Designing a nanobody against a Xanthomonadales DUF2845 protein

The surface this nanobody covers is a helix carrying both charged and hydrophobic side chains, together with a neighbouring loop and a short stretch near the end of the chain. It belongs to a DUF2845 domain-containing protein from Xanthomonadales.

Target sequence: MIRILPILLLTSLAMTANAQDPAAADTFEREALKALKAAHAAKKSVVIHIGGQTVAGGIKAIGPDSIIISNREHATIIVRRERIDAIEAD

Starting nanobody: QVQLVESGGGLVQPRGSLRLSCAASGFIPNIVSMSWYRQAPGKEREMVSTIYVFSGSTNYSDSVKGRFTISRDNAKNTVYLHMNSLKPEDTAVYYCNAKLEGTSPWGQGTQVTVSS

The two are predicted to dock like this:
């Protein structure tokens, strides 16, 4: 009854899984730019959540660090990408 | 297809500094993150640092916090690793990795050797 034990691999996998798949952060990083680009191309409005507040409007530009949103109240709203908590897009 | 090319490795004295570069070329779809890993002889490949493309958030292994800085050139698909206060235990082949949808290409690596 001799088994080569994979028990040591389970410990390594647990640490690797946590490092490789940070759940919400990885999903946000993957999907945010796609959603903004799609809404921009379709000329559709988005709702951006920042620190418990929301900003709604059409996307004028998607820059490397910021996005520019326009709505009826403000022609230019500059949003830092690092501060975005959530994006609502259709 | 994305190709990653690392550069900037070499021989350096302890407490010295190096800057590694990783340039992404080819068809470059939505890159989620770019990372540096390293592998010393006889050891497993380990994460060193990651930068997330959308938010700009960074992450570091405990062994390099405060000594290494990852950064990205927003106008180019290039990521840097600024390595300061280098120690002999930092000797390794350093690999660049990009996380995309559906694939996670690696560079061929660049050797960093810190003399003892």
């Amino acid at each position: 009854m001799i088994r080569i034990l994979p028990i040591l691999l389970l410990t390594s996998l647990a640490m690797t899984a946590n490092a490789q798949d940070p759940a919400a952060a990885d999903t946000f990083e993957r999907e945010a730019l796609k959603a903004l680009k799609a809404a921009h191309a379709a000329k559709k409005s988005v709702v951006i959540h920042i620190g418990g507040q929301t900003v709604a409007g059409g996307i004028k530009a998607i820059g490397p660090d910021s996005i520019i949103i326009s709505n009826r109240e403000h022609a230019t709203i500059i949003v830092r990408r690092e501060r975005i908590d959530a994006i609502e897009a259709d | 297809q994305v190709q990653l090319v690392e550069s900037g490795g070499g021989l350096v004295q302890p407490r010295g500094s190096l800057r590694l570069s990783c340039a992404a070329s080819g068809f470059i779809p939505n890159i989620v993150s770019m990372s540096w890993y390293r592998q010393a002889p006889g050891k497993e490949r380990e994460m060193v640092s990651t930068i997330y493309v959308f938010s700009g958030s960074t992450n570091y292994s405990d062994s390099v916090k405060g000594r290494f800085t990852i950064s990205r050139d927003n106008a180019k698909n290039t990521v840097y690793l600024h390595m300061n206060s280098l120690k002999p235990e930092d000797t390794a082949v350093y690999y660049c990795n990009a996380k995309l949808e559906g694939t996670s290409p690696w560079g061929q690596g660049t050797q960093v050797t810190v003399s003892s």

Residues are numbered sequentially along each chain, without an antibody scheme, and CDR1, CDR2 and CDR3 are the nanobody's binding loops. Each design edits the baseline, meaning the best design so far. All structures and binding changes here come from computation, and none has been measured.

Q: What does E101S do in CDR3?

A: It scores below the starting design, which remains the baseline. The binder's Glu101 rests against target Arg30 and forms a salt bridge with target Lys34. Serine is short and neutral, so it probably gives up both, though the variant cannot be placed reliably enough to check.

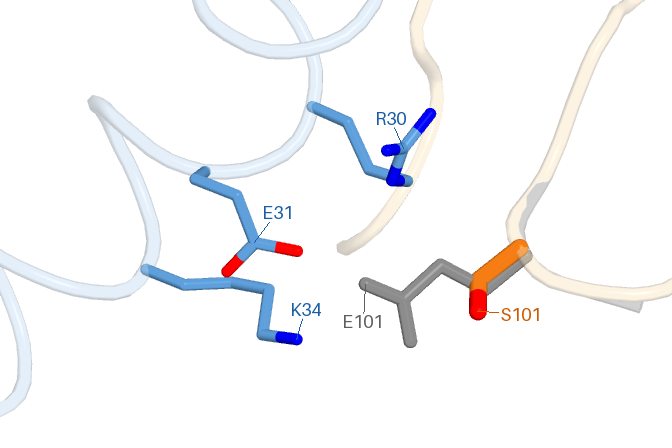
E101S overlaid on the baseline pose near target Arg30 and Lys34, with the old side chain gray, the new one orange and target residues blue. The close-ups each come from a single predicted structure, whose polar contacts are dashed; the discussion ignores those that don't recur across predictions.

Q: How does S55K in CDR2 fare?

A: Predicted binding is improved, and S55K joins the baseline. The binder's Ser55 hydrogen-bonds to target Glu29 through both backbone and side chain. Lysine keeps the backbone bond and reaches further, lying against target Ala17, Phe28 and Glu82 and bonding to the backbone of Glu82 and Ile84. That reach plausibly explains the gain.

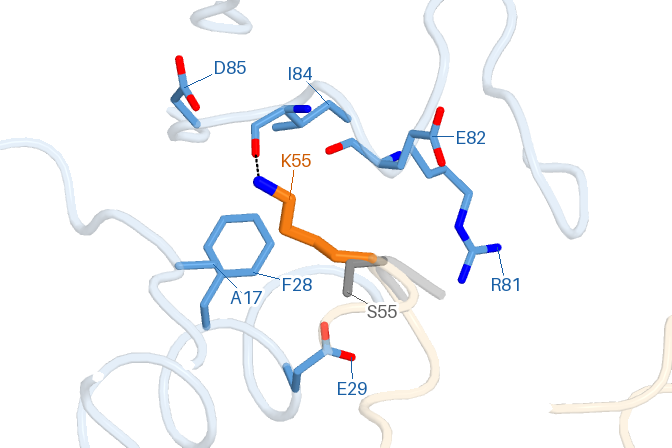
S55K among target Ala17, Phe28, Glu29, Glu82 and Ile84.

Q: What about V32K+F54Y+T58M, spanning CDR1 and CDR2?

A: Predicted binding is much weaker, and the edits are dropped. In the baseline, binder Val32 touches target Glu29 and Arg30, binder Phe54 sits in a largely hydrophobic patch, and binder Thr58 only grazes target Ala19. The variant has no dependable pose, and the loss cannot be assigned to any one edit.

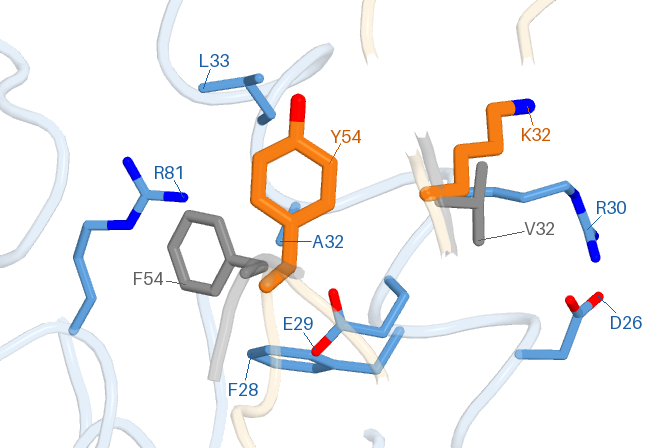
F54Y and V32K overlaid on the baseline pose near target Phe28, Glu29, Arg30 and Leu33.

Q: What happens with V32W in CDR1?

A: This design scores far above the baseline and replaces it. Tryptophan keeps valine's contacts with target Glu29 and Arg30, extends to Asp26 and hydrogen-bonds to it. The broad ring seems suited to lying across these side chains while offering its NH to the acid.

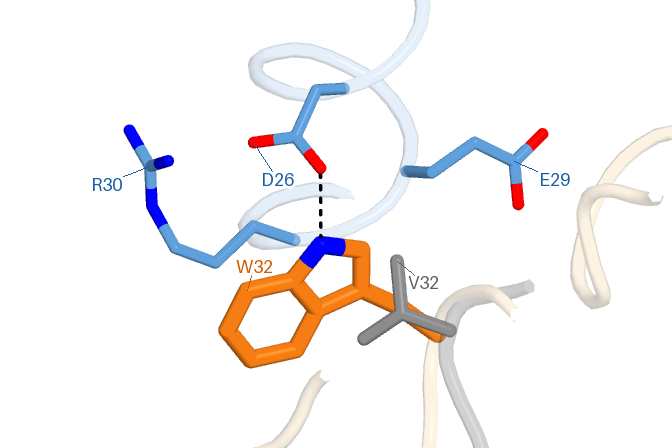
V32W beside target Asp26, Glu29 and Arg30.

Q: Where does E101L land?

A: It scores far below the baseline, so the binder keeps Glu101. Leucine is close to glutamate in size but cannot form its salt bridge to target Lys34. No reliable pose emerges, and the missing charge is a likely cause.

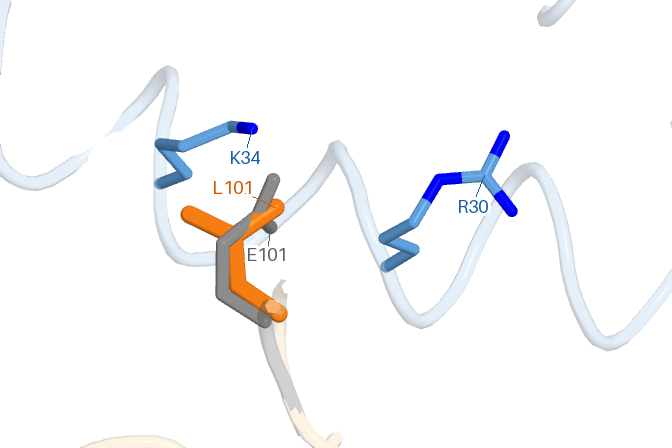
E101L overlaid on the baseline pose near target Arg30 and Lys34.

Q: And the combination P29S+K99R+E101L?

A: Predicted binding is greatly reduced, and the baseline stands. Before the edits, binder Pro29 in CDR1 has no lasting target contact, and binder Lys99 in CDR3 only brushes target Asp26. The variant's placement is uncertain. E101L alone causes a large loss, so this shows only that the other edits do not rescue it.

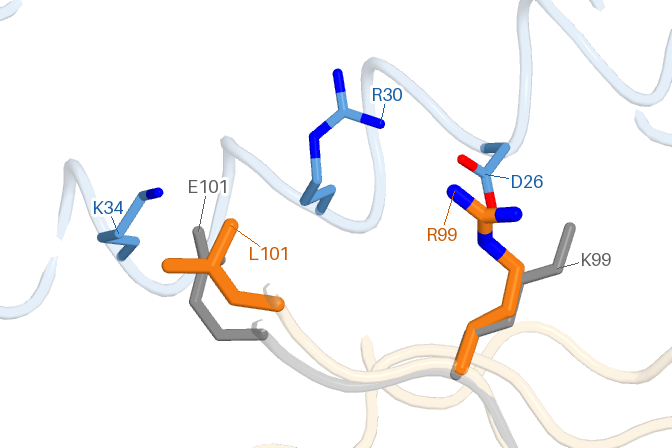
E101L and K99R overlaid on the baseline pose near target Asp26, Arg30 and Lys34.

Q: What is the effect of Y52F in CDR2?

A: Predicted binding is much weaker, so the binder retains Tyr52. Tyrosine lies against target Ala25 and Glu29, and phenylalanine keeps those contacts and adds Asp26. The contacts do not explain the drop. The lost hydroxyl appears to matter, although it makes no evident hydrogen bond to the target in this baseline.

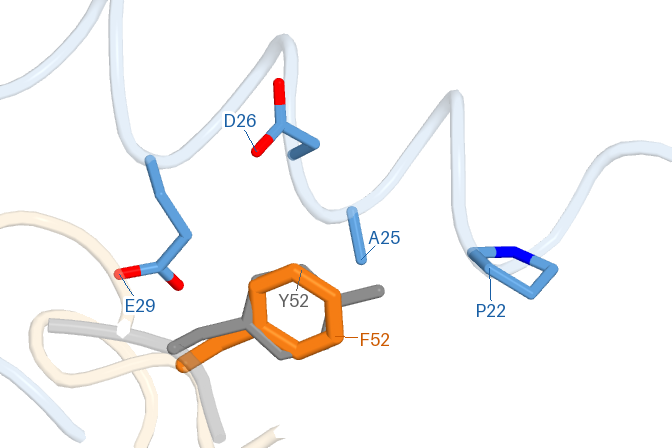
Y52F beside target Pro22, Ala25, Asp26 and Glu29.

Q: How does V53M, next along CDR2, compare?

A: Predicted binding is essentially unchanged, and the edit is not adopted. The backbone hydrogen bond to target Glu29 persists, another forms to target Arg81, and binder Phe54 gains contact with Glu29. Position 53 engages through its backbone, which may be why either side chain serves.

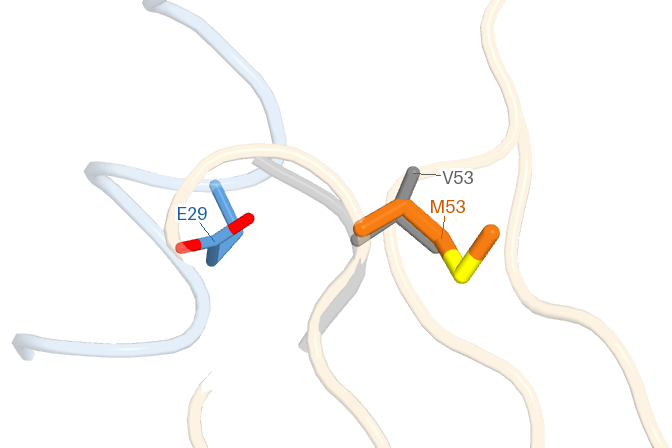
V53M next to target Glu29.

Q: What does W32Y do?

A: It scores below the baseline and is set aside. Tyrosine covers the same target residues, Asp26, Glu29 and Arg30, but lacks tryptophan's hydrogen bond to Asp26. The bond from binder Asn30 to target Lys37 also disappears. Either loss could contribute.

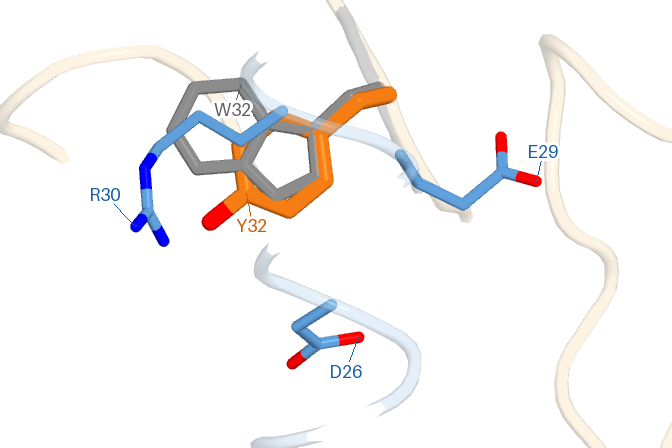
W32Y against target Asp26, Glu29 and Arg30.

Q: How does F54Y fare on its own?

A: Predicted binding is greatly reduced, and the binder keeps Phe54. This CDR2 ring nestles among target Phe28, Ala32, Leu33, Leu36, Arg81 and Ile84, while its backbone hydrogen-bonds to target Glu29 and Arg81. The tyrosine variant cannot be positioned with any certainty. A reasonable inference is that this mostly hydrophobic pocket has neither room nor a good partner for an added hydroxyl, since burying a polar group without a hydrogen bond is costly.

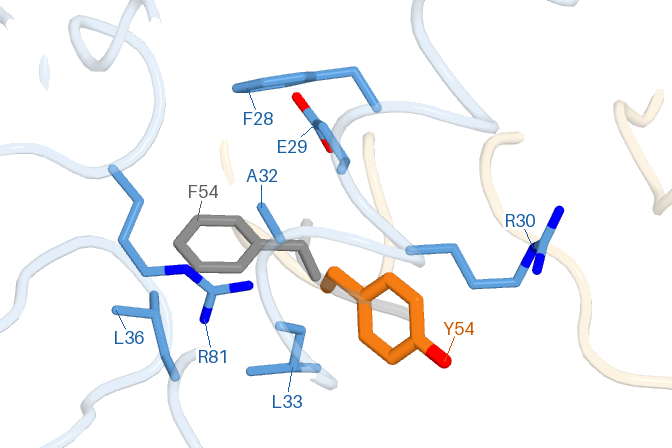
F54Y among target Phe28, Ala32, Leu33, Leu36 and Arg81.

Q: What comes of W32Y+S33R+V53M?

A: Predicted binding is stronger, and all three edits enter the baseline. In CDR1, binder Ser33 hardly reaches target Asp26, whereas arginine forms a salt bridge with it and leans on target Pro22. The pose shifts, and binder Tyr52 gains hydrogen bonds to Asp26 and the Pro22 backbone. Binder Tyr32 and Met53 make the same contacts as in their single-edit designs.

Since W32Y alone loses ground and V53M alone is neutral, S33R is a plausible contributor. No design isolates it, however, so the gain belongs to the combination.

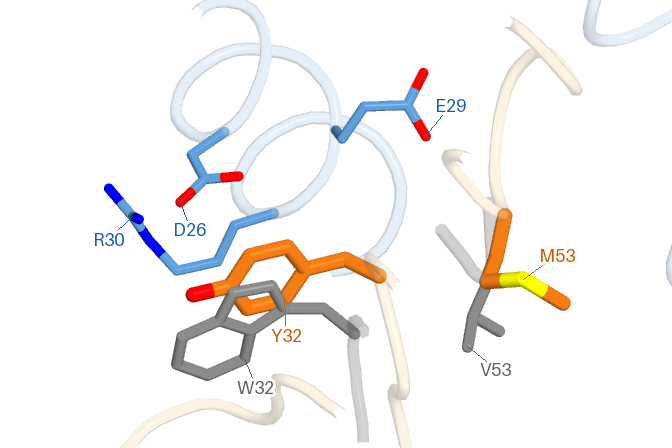
W32Y and V53M beside target Asp26, Glu29 and Arg30.

Q: What does E101L do on this new baseline?

A: It again scores far below the baseline and is dropped. Binder Glu101 still pairs with target Lys34 after the shift in pose, and the leucine variant again has no trustworthy placement. The added bonds around target Asp26 apparently cannot stand in for this salt bridge further along the helix.

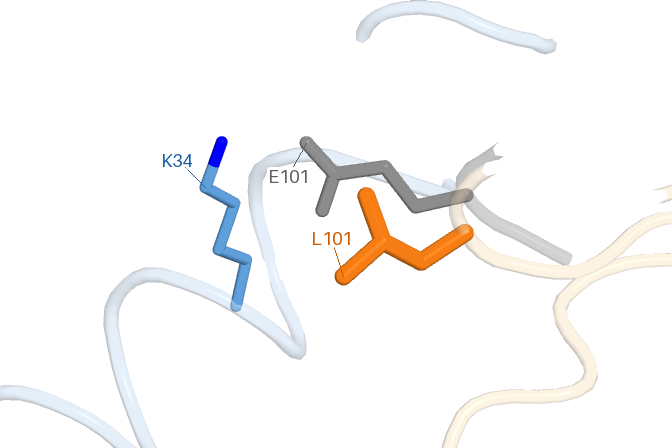
E101L overlaid on the baseline pose near target Lys34.

Q: What about N30G in CDR1?

A: Predicted binding is roughly unchanged, and the baseline keeps Asn30. The binder's asparagine hydrogen-bonds to target Lys37, while glycine, with no side chain, makes no persistent contact. That bond therefore seems to contribute little, a reminder that a contact can be present in a structure without being important.

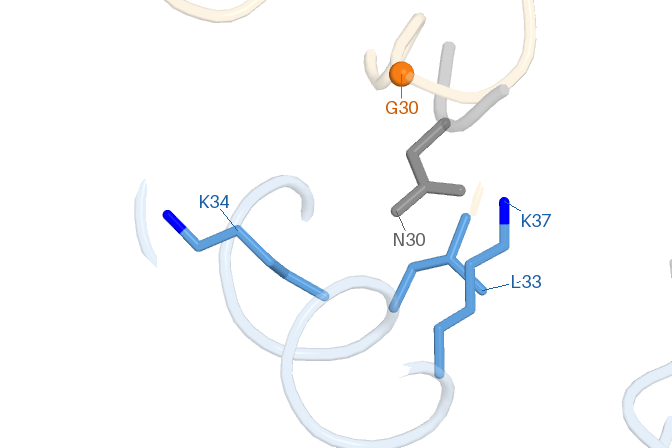
N30G near target Leu33, Lys34 and Lys37.

Q: Where does Y32W+E101L+T103G land?

A: Predicted binding is much weaker, and none of the edits is kept. In the baseline, binder Tyr32 lies across target Asp26, Glu29 and Arg30, binder Glu101 pairs with target Lys34, and binder Thr103 in CDR3 has no regular contact. The variant's pose is too uncertain to read. E101L alone produces a large drop on this same baseline, so it could account for the result, and the effects of the other two edits remain hidden.

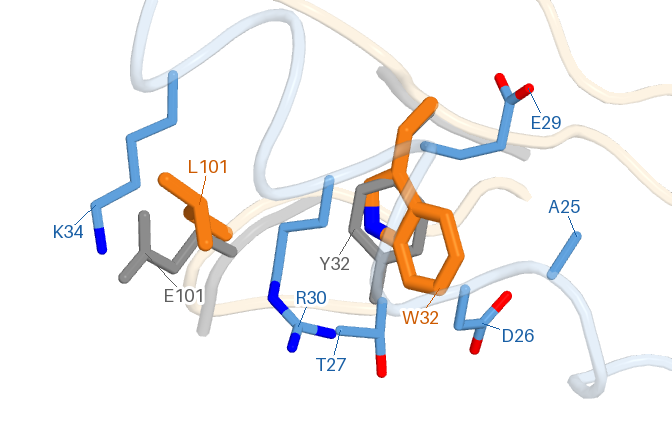
Y32W and E101L overlaid on the baseline pose near target Asp26, Glu29, Arg30 and Lys34.

Q: What happens with Y32R?

A: The design scores far below the baseline, so tyrosine stays. Arginine still touches target Glu29 and Arg30, but it loses contact with Asp26 and brings its positive charge close to that of Arg30. Its neighbours suffer too: binder Arg33 comes away from target Pro22, and binder Tyr52 loses its hydrogen bonds to Asp26 and the Pro22 backbone. Charge repulsion that unsettles the surrounding contacts is a likely explanation.

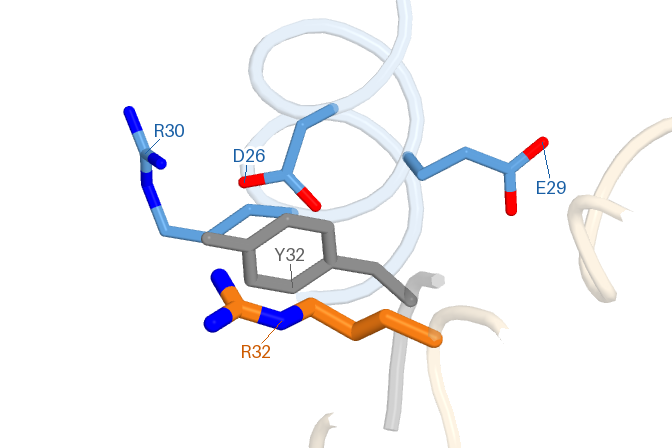
Y32R beside target Asp26, Glu29 and Arg30.

Q: How does N30D+Y32W+K99R compare?

A: Predicted binding is reduced, and the baseline holds. Binder Asp30 turns the hydrogen bond with target Lys37 into a salt bridge, and binder Trp32 regains its hydrogen bond to target Asp26. Position 99 makes no lasting contact as either lysine or arginine. Against these gains, binder Arg33 and Tyr52 both lose their hold on target Pro22, which may outweigh them. No single edit can be blamed, but the result suggests that tryptophan's earlier advantage need not carry into a new setting.

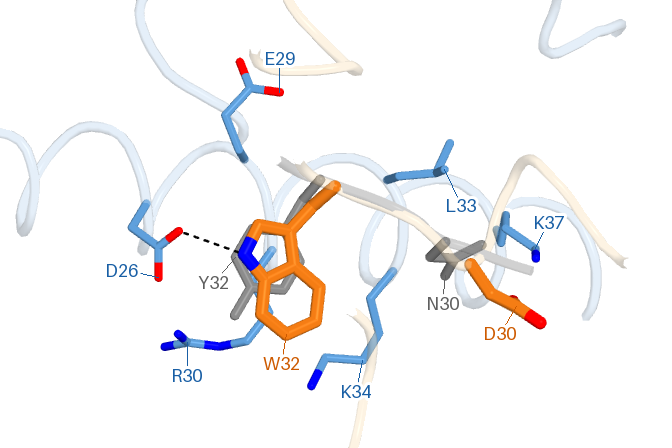
Y32W and N30D near target Asp26, Glu29, Arg30 and Lys37.

Q: What is the effect of K55E in CDR2?

A: Predicted binding is much weaker, so the binder retains Lys55. In the baseline, the lysine runs alongside target Phe28, Glu29 and Glu82 and hydrogen-bonds to the backbone of target Ile84. The variant has no reliable pose. Glutamate would put a negative charge near two acids and could not donate that hydrogen bond, which probably explains why this site accepts serine and prefers lysine but rejects the acid.

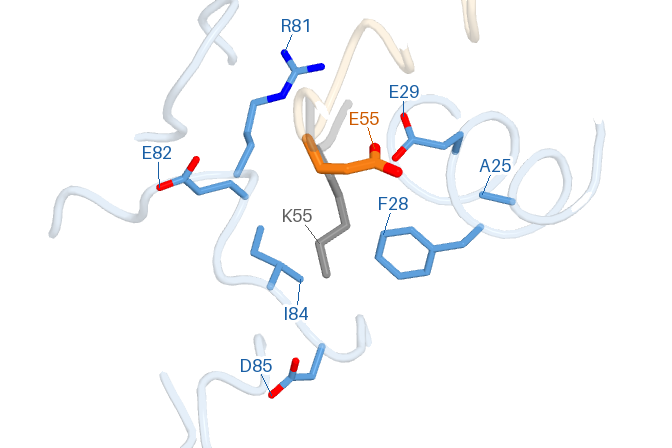
K55E overlaid on the baseline pose near target Phe28, Glu29, Glu82 and Ile84.

Q: What does Y32H+F54Q+E101Q do, with one edit in each loop?

A: It scores far below the baseline, which stays as it is. Histidine offers a smaller ring to target Asp26, Glu29 and Arg30. Glutamine at binder position 54 puts a polar group where phenylalanine fills the hydrophobic pocket, and at 101 it keeps glutamate's shape but removes the charge facing target Lys34. Each change could hurt, but they come together and the variant's placement is uncertain, so their shares are unknown.

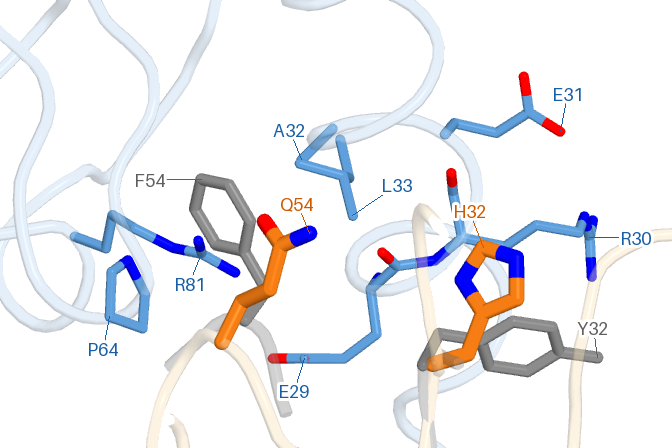
F54Q and Y32H overlaid on the baseline pose near target Glu29, Arg30, Ala32, Leu33 and Arg81.

The best design overall is the starting nanobody with V32Y+S33R+V53M+S55K. It scores far above the start, and its interface is predicted with confidence.

Final nanobody: QVQLVESGGGLVQPRGSLRLSCAASGFIPNIYRMSWYRQAPGKEREMVSTIYMFKGSTNYSDSVKGRFTISRDNAKNTVYLHMNSLKPEDTAVYYCNAKLEGTSPWGQGTQVTVSS

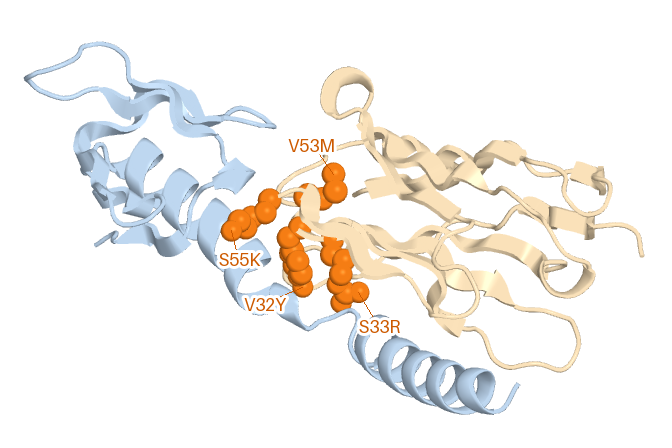
The whole final complex, with the target pale blue, the binder pale orange and the side chains that differ from the start shown as orange spheres.

Against this target, the predictions favor a hydrophobic anchor surrounded by well-matched charges. Binder Phe54 fills the pocket lined by target Phe28, Ala32, Leu33, Leu36 and Ile84, while the neighbouring CDR2 backbone bonds to target Glu29 and Arg81. Binder position 55 does best with a long, positive lysine reaching toward target Glu82 and Ile84, and position 101 with a glutamate facing target Lys34. Around target Asp26, the favored binder arrangement is an aromatic ring at 32, arginine at 33 and tyrosine at 52. Tryptophan leads at 32 when serine is next door, but the best design combines Tyr32 with Arg33 and Met53.

The predictions argue against adding polarity at binder position 54, removing the hydroxyl at 52, losing the negative charge at 101, placing an acid at 55, or putting a positive charge at 32 beside target Arg30. They leave more freedom at binder positions 30 and 53, where glycine and methionine, respectively, each make little difference on their own.